Mutants of an antibody Fv against the cyclin-dependent kinases regulatory subunit

The target was the cyclin-dependent kinases regulatory subunit from Eumetazoa.

Target sequence: MPTTTMQRLIAYSDKYEDDHFEYRHVVLPTELVKQVPRLHLMTETEWRNLGVQQSPGWVHYMIHNPEPHILLFRRTKP

Starting Fv: VH: QVQLVQSGAEVKKPGASVKVSCKAFGYTLTFSFAHWVRQAPGQGLEWVGWIMHPDGVTNYAQKFQGRVTMTRDTSISTAYMELSRLRSDDTAVYYCARSIIMRLGDVIWGQGTMVTVSS VL: DIQMTQSPSSVSASVGDRVTIACRASESIGNKLNWYQQRPGKAPQLLIYAASNLVSGVPSRFSGSGSGTDFTLTINSLQPEDFATYYCQQYKKGKYTFGGGTKLEIK

Structure prediction before any mutation:
Amino acid sequence: MPTTTMQRLIAYSDKYEDDHFEYRHVVLPTELVKQVPRLHLMTETEWRNLGVQQSPGWVHYMIHNPEPHILLFRRTKP
Amino acid sequence: QVQLVQSGAEVKKPGASVKVSCKAFGYTLTFSFAHWVRQAPGQGLEWVGWIMHPDGVTNYAQKFQGRVTMTRDTSISTAYMELSRLRSDDTAVYYCARSIIMRLGDVIWGQGTMVTVSS
Amino acid sequence: DIQMTQSPSSVSASVGDRVTIACRASESIGNKLNWYQQRPGKAPQLLIYAASNLVSGVPSRFSGSGSGTDFTLTINSLQPEDFATYYCQQYKKGKYTFGGGTKLEIK
Repeated sequence: MPTTTMQRLIAYSDKYEDDHFEYRHVVLPTELVKQVPRLHLMTETEWRNLGVQQSPGWVHYMIHNPEPHILLFRRTKP
Repeated sequence: QVQLVQSGAEVKKPGASVKVSCKAFGYTLTFSFAHWVRQAPGQGLEWVGWIMHPDGVTNYAQKFQGRVTMTRDTSISTAYMELSRLRSDDTAVYYCARSIIMRLGDVIWGQGTMVTVSS
Repeated sequence: DIQMTQSPSSVSASVGDRVTIACRASESIGNKLNWYQQRPGKAPQLLIYAASNLVSGVPSRFSGSGSGTDFTLTINSLQPEDFATYYCQQYKKGKYTFGGGTKLEIK
């Protein structure tokens, strides 16, 4: 588990949306980036273990390899 | 320094389509929104839509739904906007702009592309 | 869609004056508002984001305030280069919208 200090450095964007989904970006501090899987999308358990804290329903839907410190999440609109 | 360079001016007849390109040069963040904003002569700014560069997700202003298509080619850092069934009130300068939500102060604009629609 | 109403549509002022431009959203947008400056024949440039944050390099005579539905841009001690058109823009929802613009003219 990342330290409490590392968890506080995780930045969360405001939500934005298209017609079907809400989206959010999560930016990791450098020390956590090495723990991000590069070859598969993270499960909820995996990204919670990185220290990401957000409500259920968010899906890590895409890997942006040039900037792996930026995690891309979406969820179905309510 | 990042620069956005747009394709050249276009003159079109009503009913035709136009496709404008916007290529990023310099330091390139492949994770960004490409926005398209137009401005008719002597008028204000009007948001047309955005495309998210990495995955191609789009969001269009309601006014343009069904007539606009935004695409991108990530391999050459280029965004495109195509507007169909042109009419005279589509005459405008079309700007692209790139932004990153987490870096709100980092917005870069292209030089604009004049599209003239006349009989 | 969120409508942005900008007032006044034009202002005549002199170098050294203080000018205030208003922008109102049709529903609450929190602080998700940008201000742009557009000089004649040029692309717009971002001045202020998140209602009150100056972009790096923007002179401190520019300031933004407000939240929710009512926002203002203030220019203290106008300079010759400030004569331009100013636009607000909301980014709270995925479909962004601009205000109608305020043209700032030399008196």

All structures were predicted, and every effect on binding described here came from a calculation on the modelled interface rather than from a measurement.

The first mutant carried H:L104K in CDR-H3 (H: and L: mark the binder's heavy and light chains, each numbered sequentially; unprefixed residues are the target's). H:Leu104 had made no consistent contact with the target. Computed binding went up sharply, and the mutant became the current lead. H:Lys104 formed a salt bridge with Asp14, while H:Trp50 and the backbone of L:Gly94 gained contacts with Glu17. Pairing a long, positively charged side chain with a target carboxylate probably accounted for the gain.

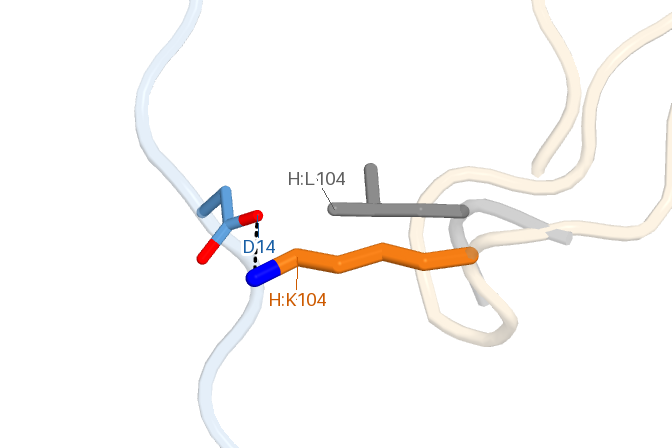
H:L104K is shown beside target Asp14, with the old binder laid onto the new pose, the old side chain in gray, the new one in orange and the target residue in blue. In every panel, a dashed line is a polar contact in that particular model; the text goes by what most predictions agree on, which may be fewer bonds.

H:I100D replaced a CDR-H3 isoleucine that had no steady partner on the target. Computed binding went up, and the mutation was carried forward with H:L104K. The aspartate found no steady partner either, although H:Pro54 gained a backbone hydrogen bond to His64 and H:Val57 lost its contact with Tyr16. Direct contacts did not explain the gain, which may have reflected a change in loop conformation.

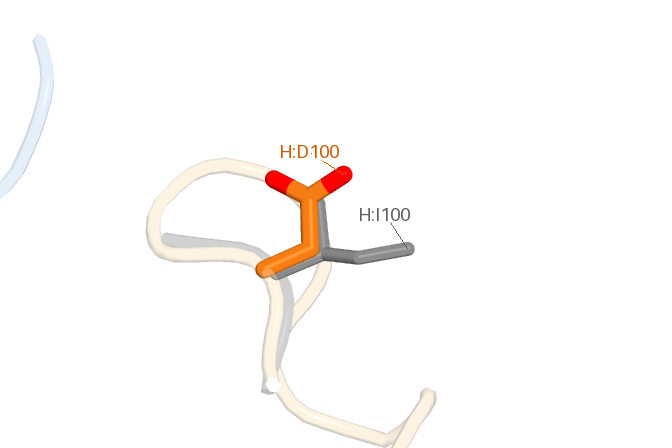
The H:I100D site is shown, with no target residue near enough to be drawn.

In CDR-H2, H:P54A removed a proline that lay against His25, His64 and Leu72 and made that backbone hydrogen bond to His64. Computed binding was essentially unchanged, and the current lead was retained. Alanine only grazed the same residues, which suggested that close packing by the proline ring was dispensable.

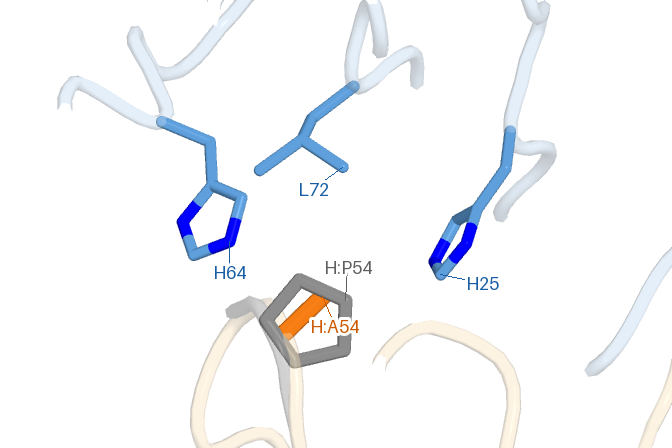
H:P54A is shown with target His25, His64 and Leu72.

H:M52L altered a nearby CDR-H2 methionine that rested on Tyr16 and His25. Computed binding went down steeply. Leucine kept the contact with Tyr16 but no longer reached His25, and the hydrogen bond from H:Pro54 to His64 disappeared. Both side chains are hydrophobic and similar in size, so shape was the likely cause: a flexible, unbranched methionine may settle against aromatic rings in a way that leucine cannot.

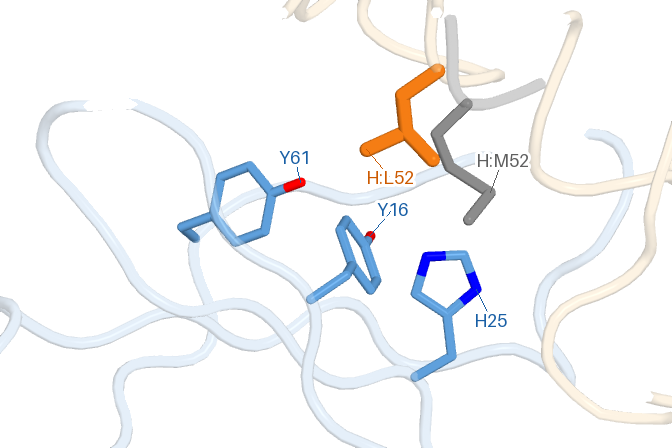
H:M52L is shown with target Tyr16, His25 and Tyr61.

The same exchange in CDR-H3, H:M102L, affected a methionine lying along Ala11, Tyr12 and Ser13. The mutation sent computed binding far down. Leucine touched only Ser13, and H:Val57 regained contact with Tyr16. The shorter, branched side chain may have followed the surface of this target loop less closely.

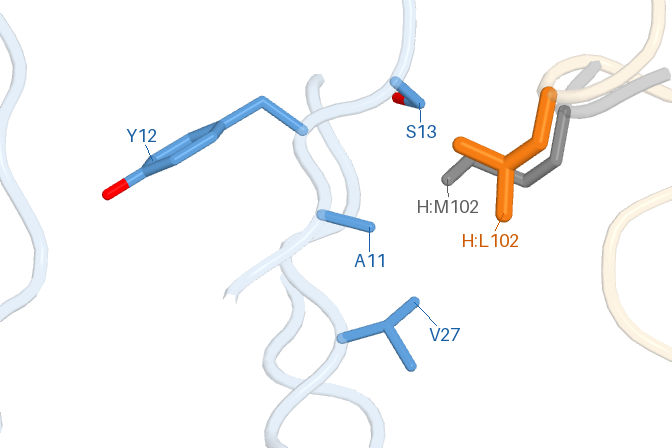
H:M102L is shown with target Ala11, Tyr12, Ser13 and Val27.

A double mutant combined H:F33L in CDR-H1 with H:P54S. H:Phe33 had contacted Tyr16, and H:Pro54 had contacted His25, His64 and Leu72. Computed binding went up, and both mutations joined the current lead. H:Leu33 stayed against Tyr16, while H:Ser54 touched His25 and hydrogen-bonded to it. Packing was gained between H:Thr30 and His64, H:Phe31 and His25, and H:Asp55 and Tyr61, although H:Met102 withdrew from Ala11 and Tyr12. A hydroxyl suited to the histidine ring and smaller side chains that let the loops settle were both plausible contributors, but neither mutation was tested alone.

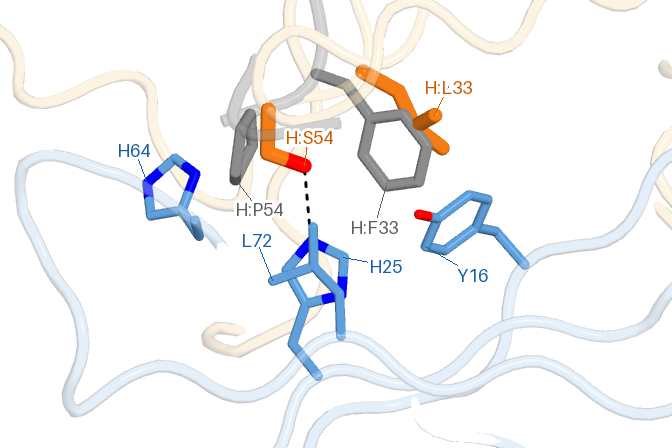
H:F33L and H:P54S are shown with target Tyr16, His25, His64 and Leu72.

H:M52E and H:M102V together replaced the methionines that now touched Tyr16 and Ser13, respectively. Computed binding went down by a wide margin. H:Glu52 lay against Tyr16 and His25 and hydrogen-bonded to the latter, and H:Val102 still met Ser13, but H:Thr30 lost its contacts with His64, Glu67 and Ile70. The new hydrogen bond may not have repaid the cost of partly burying a charge, though the shorter valine could equally have been responsible.

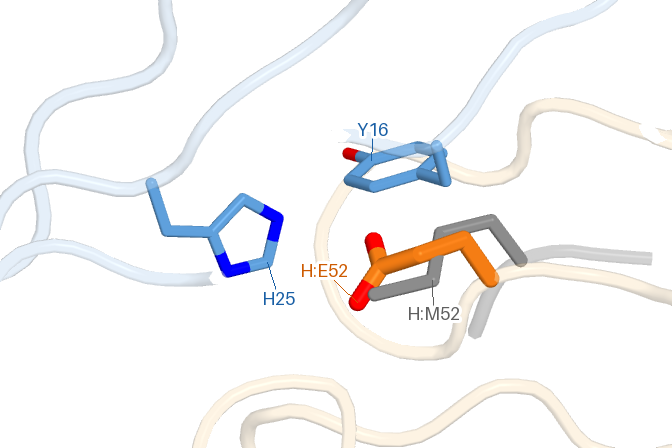
H:M52E is shown with target Tyr16 and His25.

In CDR-L3, L:G94A added a methyl group to a glycine that only brushed Glu17. Computed binding went down. The alanine made fuller contact with Glu17 and H:Met102 returned to Ala11 and Tyr12, while H:Asn59 lost its packing against Asp18. These changes gave no clear explanation, but glycine may have permitted a backbone conformation less accessible to alanine.

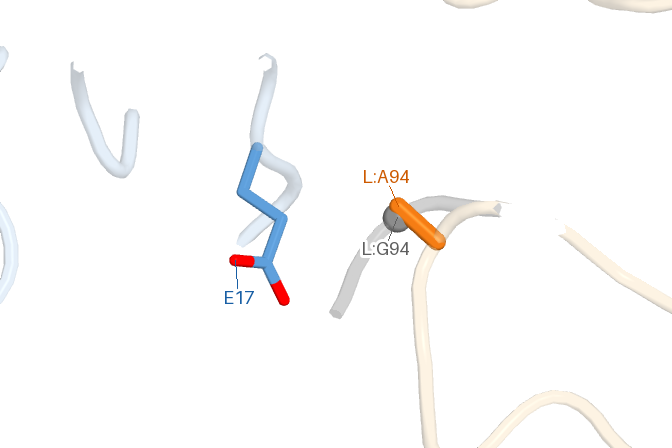
L:G94A is shown beside target Glu17.

The next mutant paired H:W50T with H:M52L in CDR-H2, where the tryptophan had covered Tyr16 and Glu17 and the methionine had touched Tyr16. With this pair, computed binding went down. H:Thr50 made no lasting contact, while H:Leu52 remained on Tyr16. H:Asp55 and H:Val57 gained packing against Tyr16, as did H:Asn59 against Glu17, but H:Thr30 came away from His64 and Ile70. The neighbours may have partly made up for the missing indole. Because H:M52L alone had cost more in an earlier lead, the decline could not be assigned to H:W50T.

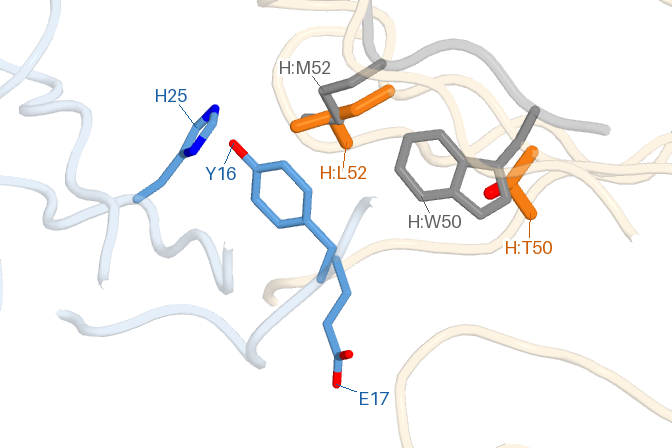
H:W50T and H:M52L are shown with target Tyr16, Glu17 and His25.

L:K95R exchanged a CDR-L3 lysine that formed a salt bridge with Asp19. Computed binding held about level, and the mutation was not kept. Arginine made the same salt bridge, suggesting that the positive charge mattered more here than the shape of the group carrying it.

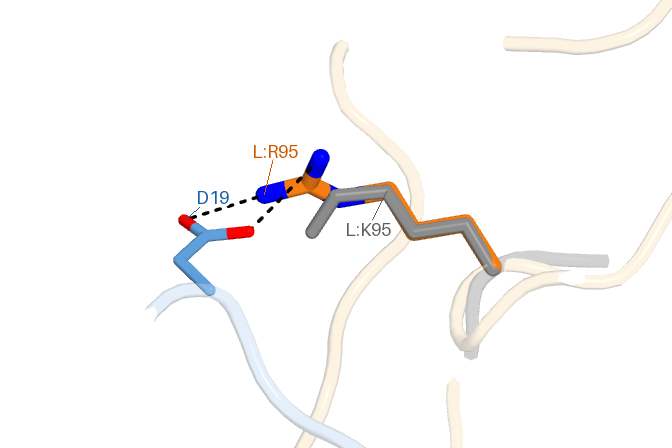
L:K95R is shown beside target Asp19.

H:L33W placed a tryptophan where the CDR-H1 leucine sat against Tyr16. Relative to the current lead, computed binding went down. The tryptophan also contacted Tyr16, but H:Trp50 no longer did, H:Asp55 lost its packing against Tyr61, and the main-chain hydrogen bond between H:Ile101 and Asp14 gave way to simple packing. The bulky indole probably crowded the residues around Tyr16.

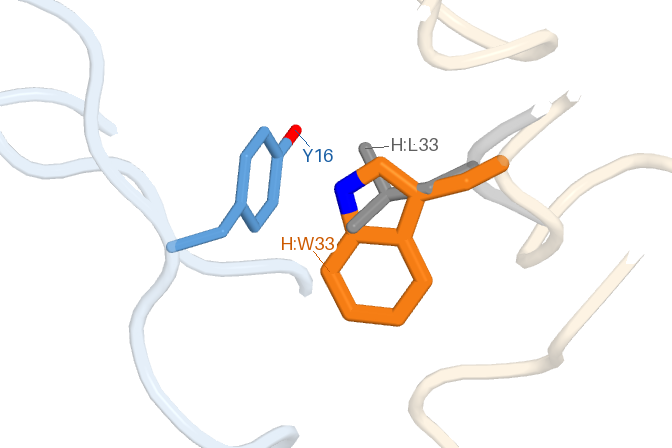
H:L33W is shown beside target Tyr16.

H:F31L and H:M102Y were introduced together. H:Phe31, in CDR-H1, had lain across the strand residues His25, Val27 and Ile70, and H:Met102 had touched Ser13. Computed binding went down for this mutant. H:Leu31 retained only His25, and H:Tyr102 contacted Ala11 and Tyr12 instead of Ser13. Uncovering the hydrophobic patch at Val27 and Ile70 was a plausible cost, but it could not be separated from the effect of the tyrosine.

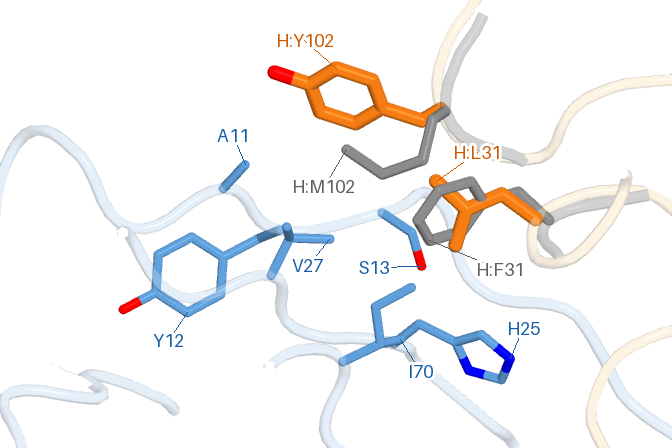
H:F31L and H:M102Y are shown with target Ala11, Tyr12, Ser13, His25, Val27 and Ile70.

H:L33D substituted aspartate for the leucine adjoining Tyr16. Computed binding went down heavily. The complex could not be modelled with confidence, so no new contacts could be assigned. A carboxylate was probably unsuited to a position where nonpolar side chains had rested on the tyrosine ring.

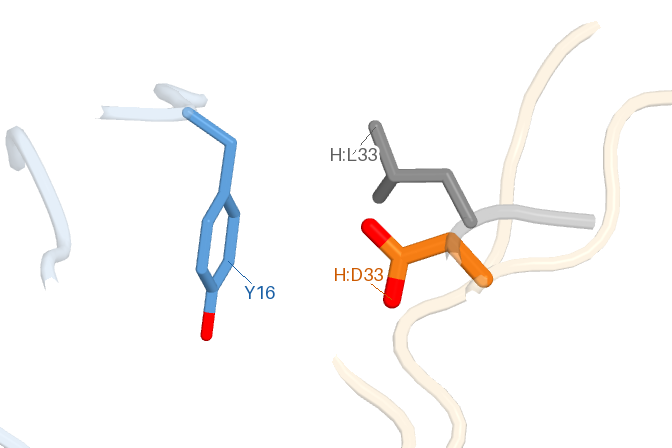
H:L33D is shown beside target Tyr16, with the mutant laid onto the pose of the current lead.

H:T58Q lengthened a CDR-H2 residue that had only glancing contact with Asp18. There was no appreciable change in computed binding, and the current lead stood. Glutamine likewise only skimmed Asp18, consistent with a peripheral position that contributed little.

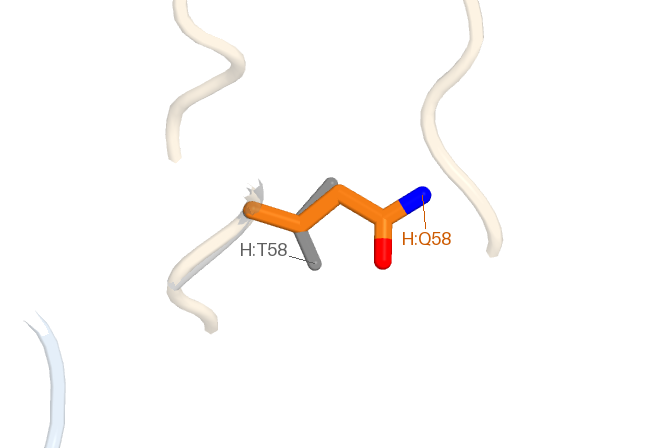
The H:T58Q site is shown, with no target residue close enough to appear.

Another CDR-H2 mutant combined H:M52V and H:D55R. The methionine had touched Tyr16, while the aspartate had hydrogen-bonded to Tyr16 and Tyr61 and lain against Tyr61 and Met62. Computed binding went down sharply. H:Val52 still met Tyr16, but H:Arg55 lay on Met62 and Leu72 without bonding to either tyrosine, and H:Ser54 and H:Phe31 lost interactions with His25. Arginine cannot accept hydrogen bonds from tyrosine hydroxyls as a carboxylate does, which probably contributed, although replacing H:Met52 might have been enough by itself.

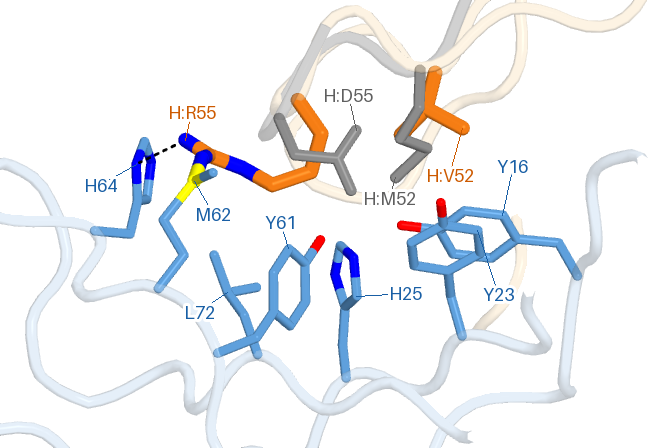
H:M52V and H:D55R are shown with target Tyr16, Tyr23, His25, Tyr61, Met62, His64 and Leu72.

H:I101D changed a CDR-H3 isoleucine that nestled against Ser13, Tyr16 and His25 and shared a main-chain hydrogen bond with Asp14. Computed binding went far down. The aspartate preserved that bond but none of the packing. The loss probably reflected the removal of nonpolar surface from the target's rings, perhaps compounded by repulsion from Asp14.

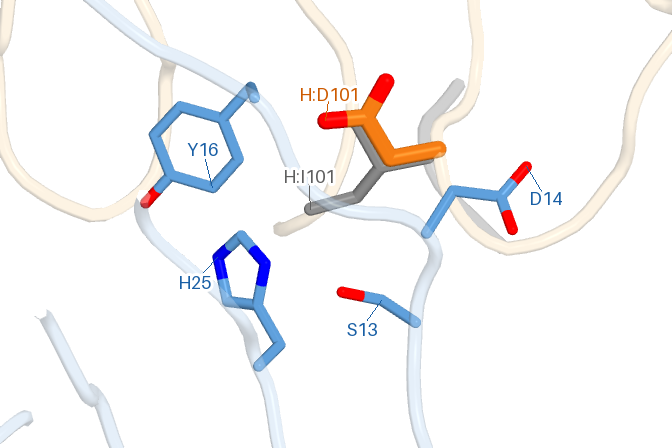
H:I101D is shown with target Ser13, Asp14, Tyr16 and His25.

The best design overall carried H:F33L, H:P54S, H:I100D and H:L104K. Its computed binding was far above that of the starting Fv, and its interface was predicted with confidence.

Final Fv: VH: QVQLVQSGAEVKKPGASVKVSCKAFGYTLTFSLAHWVRQAPGQGLEWVGWIMHSDGVTNYAQKFQGRVTMTRDTSISTAYMELSRLRSDDTAVYYCARSDIMRKGDVIWGQGTMVTVSS VL: DIQMTQSPSSVSASVGDRVTIACRASESIGNKLNWYQQRPGKAPQLLIYAASNLVSGVPSRFSGSGSGTDFTLTINSLQPEDFATYYCQQYKKGKYTFGGGTKLEIK

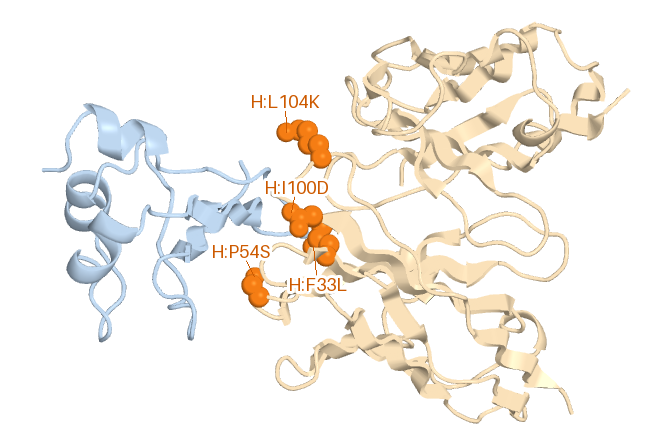
The whole final complex is shown with the target in pale blue, the binder in pale orange and the side chains that differ from the start as orange spheres.

Taken together, the predictions favored a binder that surrounded target Tyr16 and His25 with well-fitted nonpolar side chains from the heavy-chain loops. Single mutants supported isoleucine at H:101, unbranched methionine at H:52 and a medium-sized hydrophobic residue at H:33, along with methionine at H:102 beside Ser13. H:Phe31 over Val27 and Ile70, H:Trp50 over Tyr16 and Glu17, H:Ser54 bonded to His25, and H:Asp55 bonded to Tyr16 and Tyr61 also belonged to the preferred interface, though their individual contributions were not isolated. H:Thr30 and H:Asn59, which were never varied, added hydrogen bonds to Glu67 and the Glu17 backbone.

Along the target's acidic loop, the predictions favored positive charge, with lysine at H:104 for Asp14 and either lysine or arginine at L:95 for Asp19. They also preferred aspartate to isoleucine at H:100, outside the direct contacts, and glycine to alanine at L:94. They disfavored aspartate at the packing positions H:33 and H:101, the bulk of tryptophan at H:33, and even the seemingly conservative replacement of H:Met52 or H:Met102 by leucine.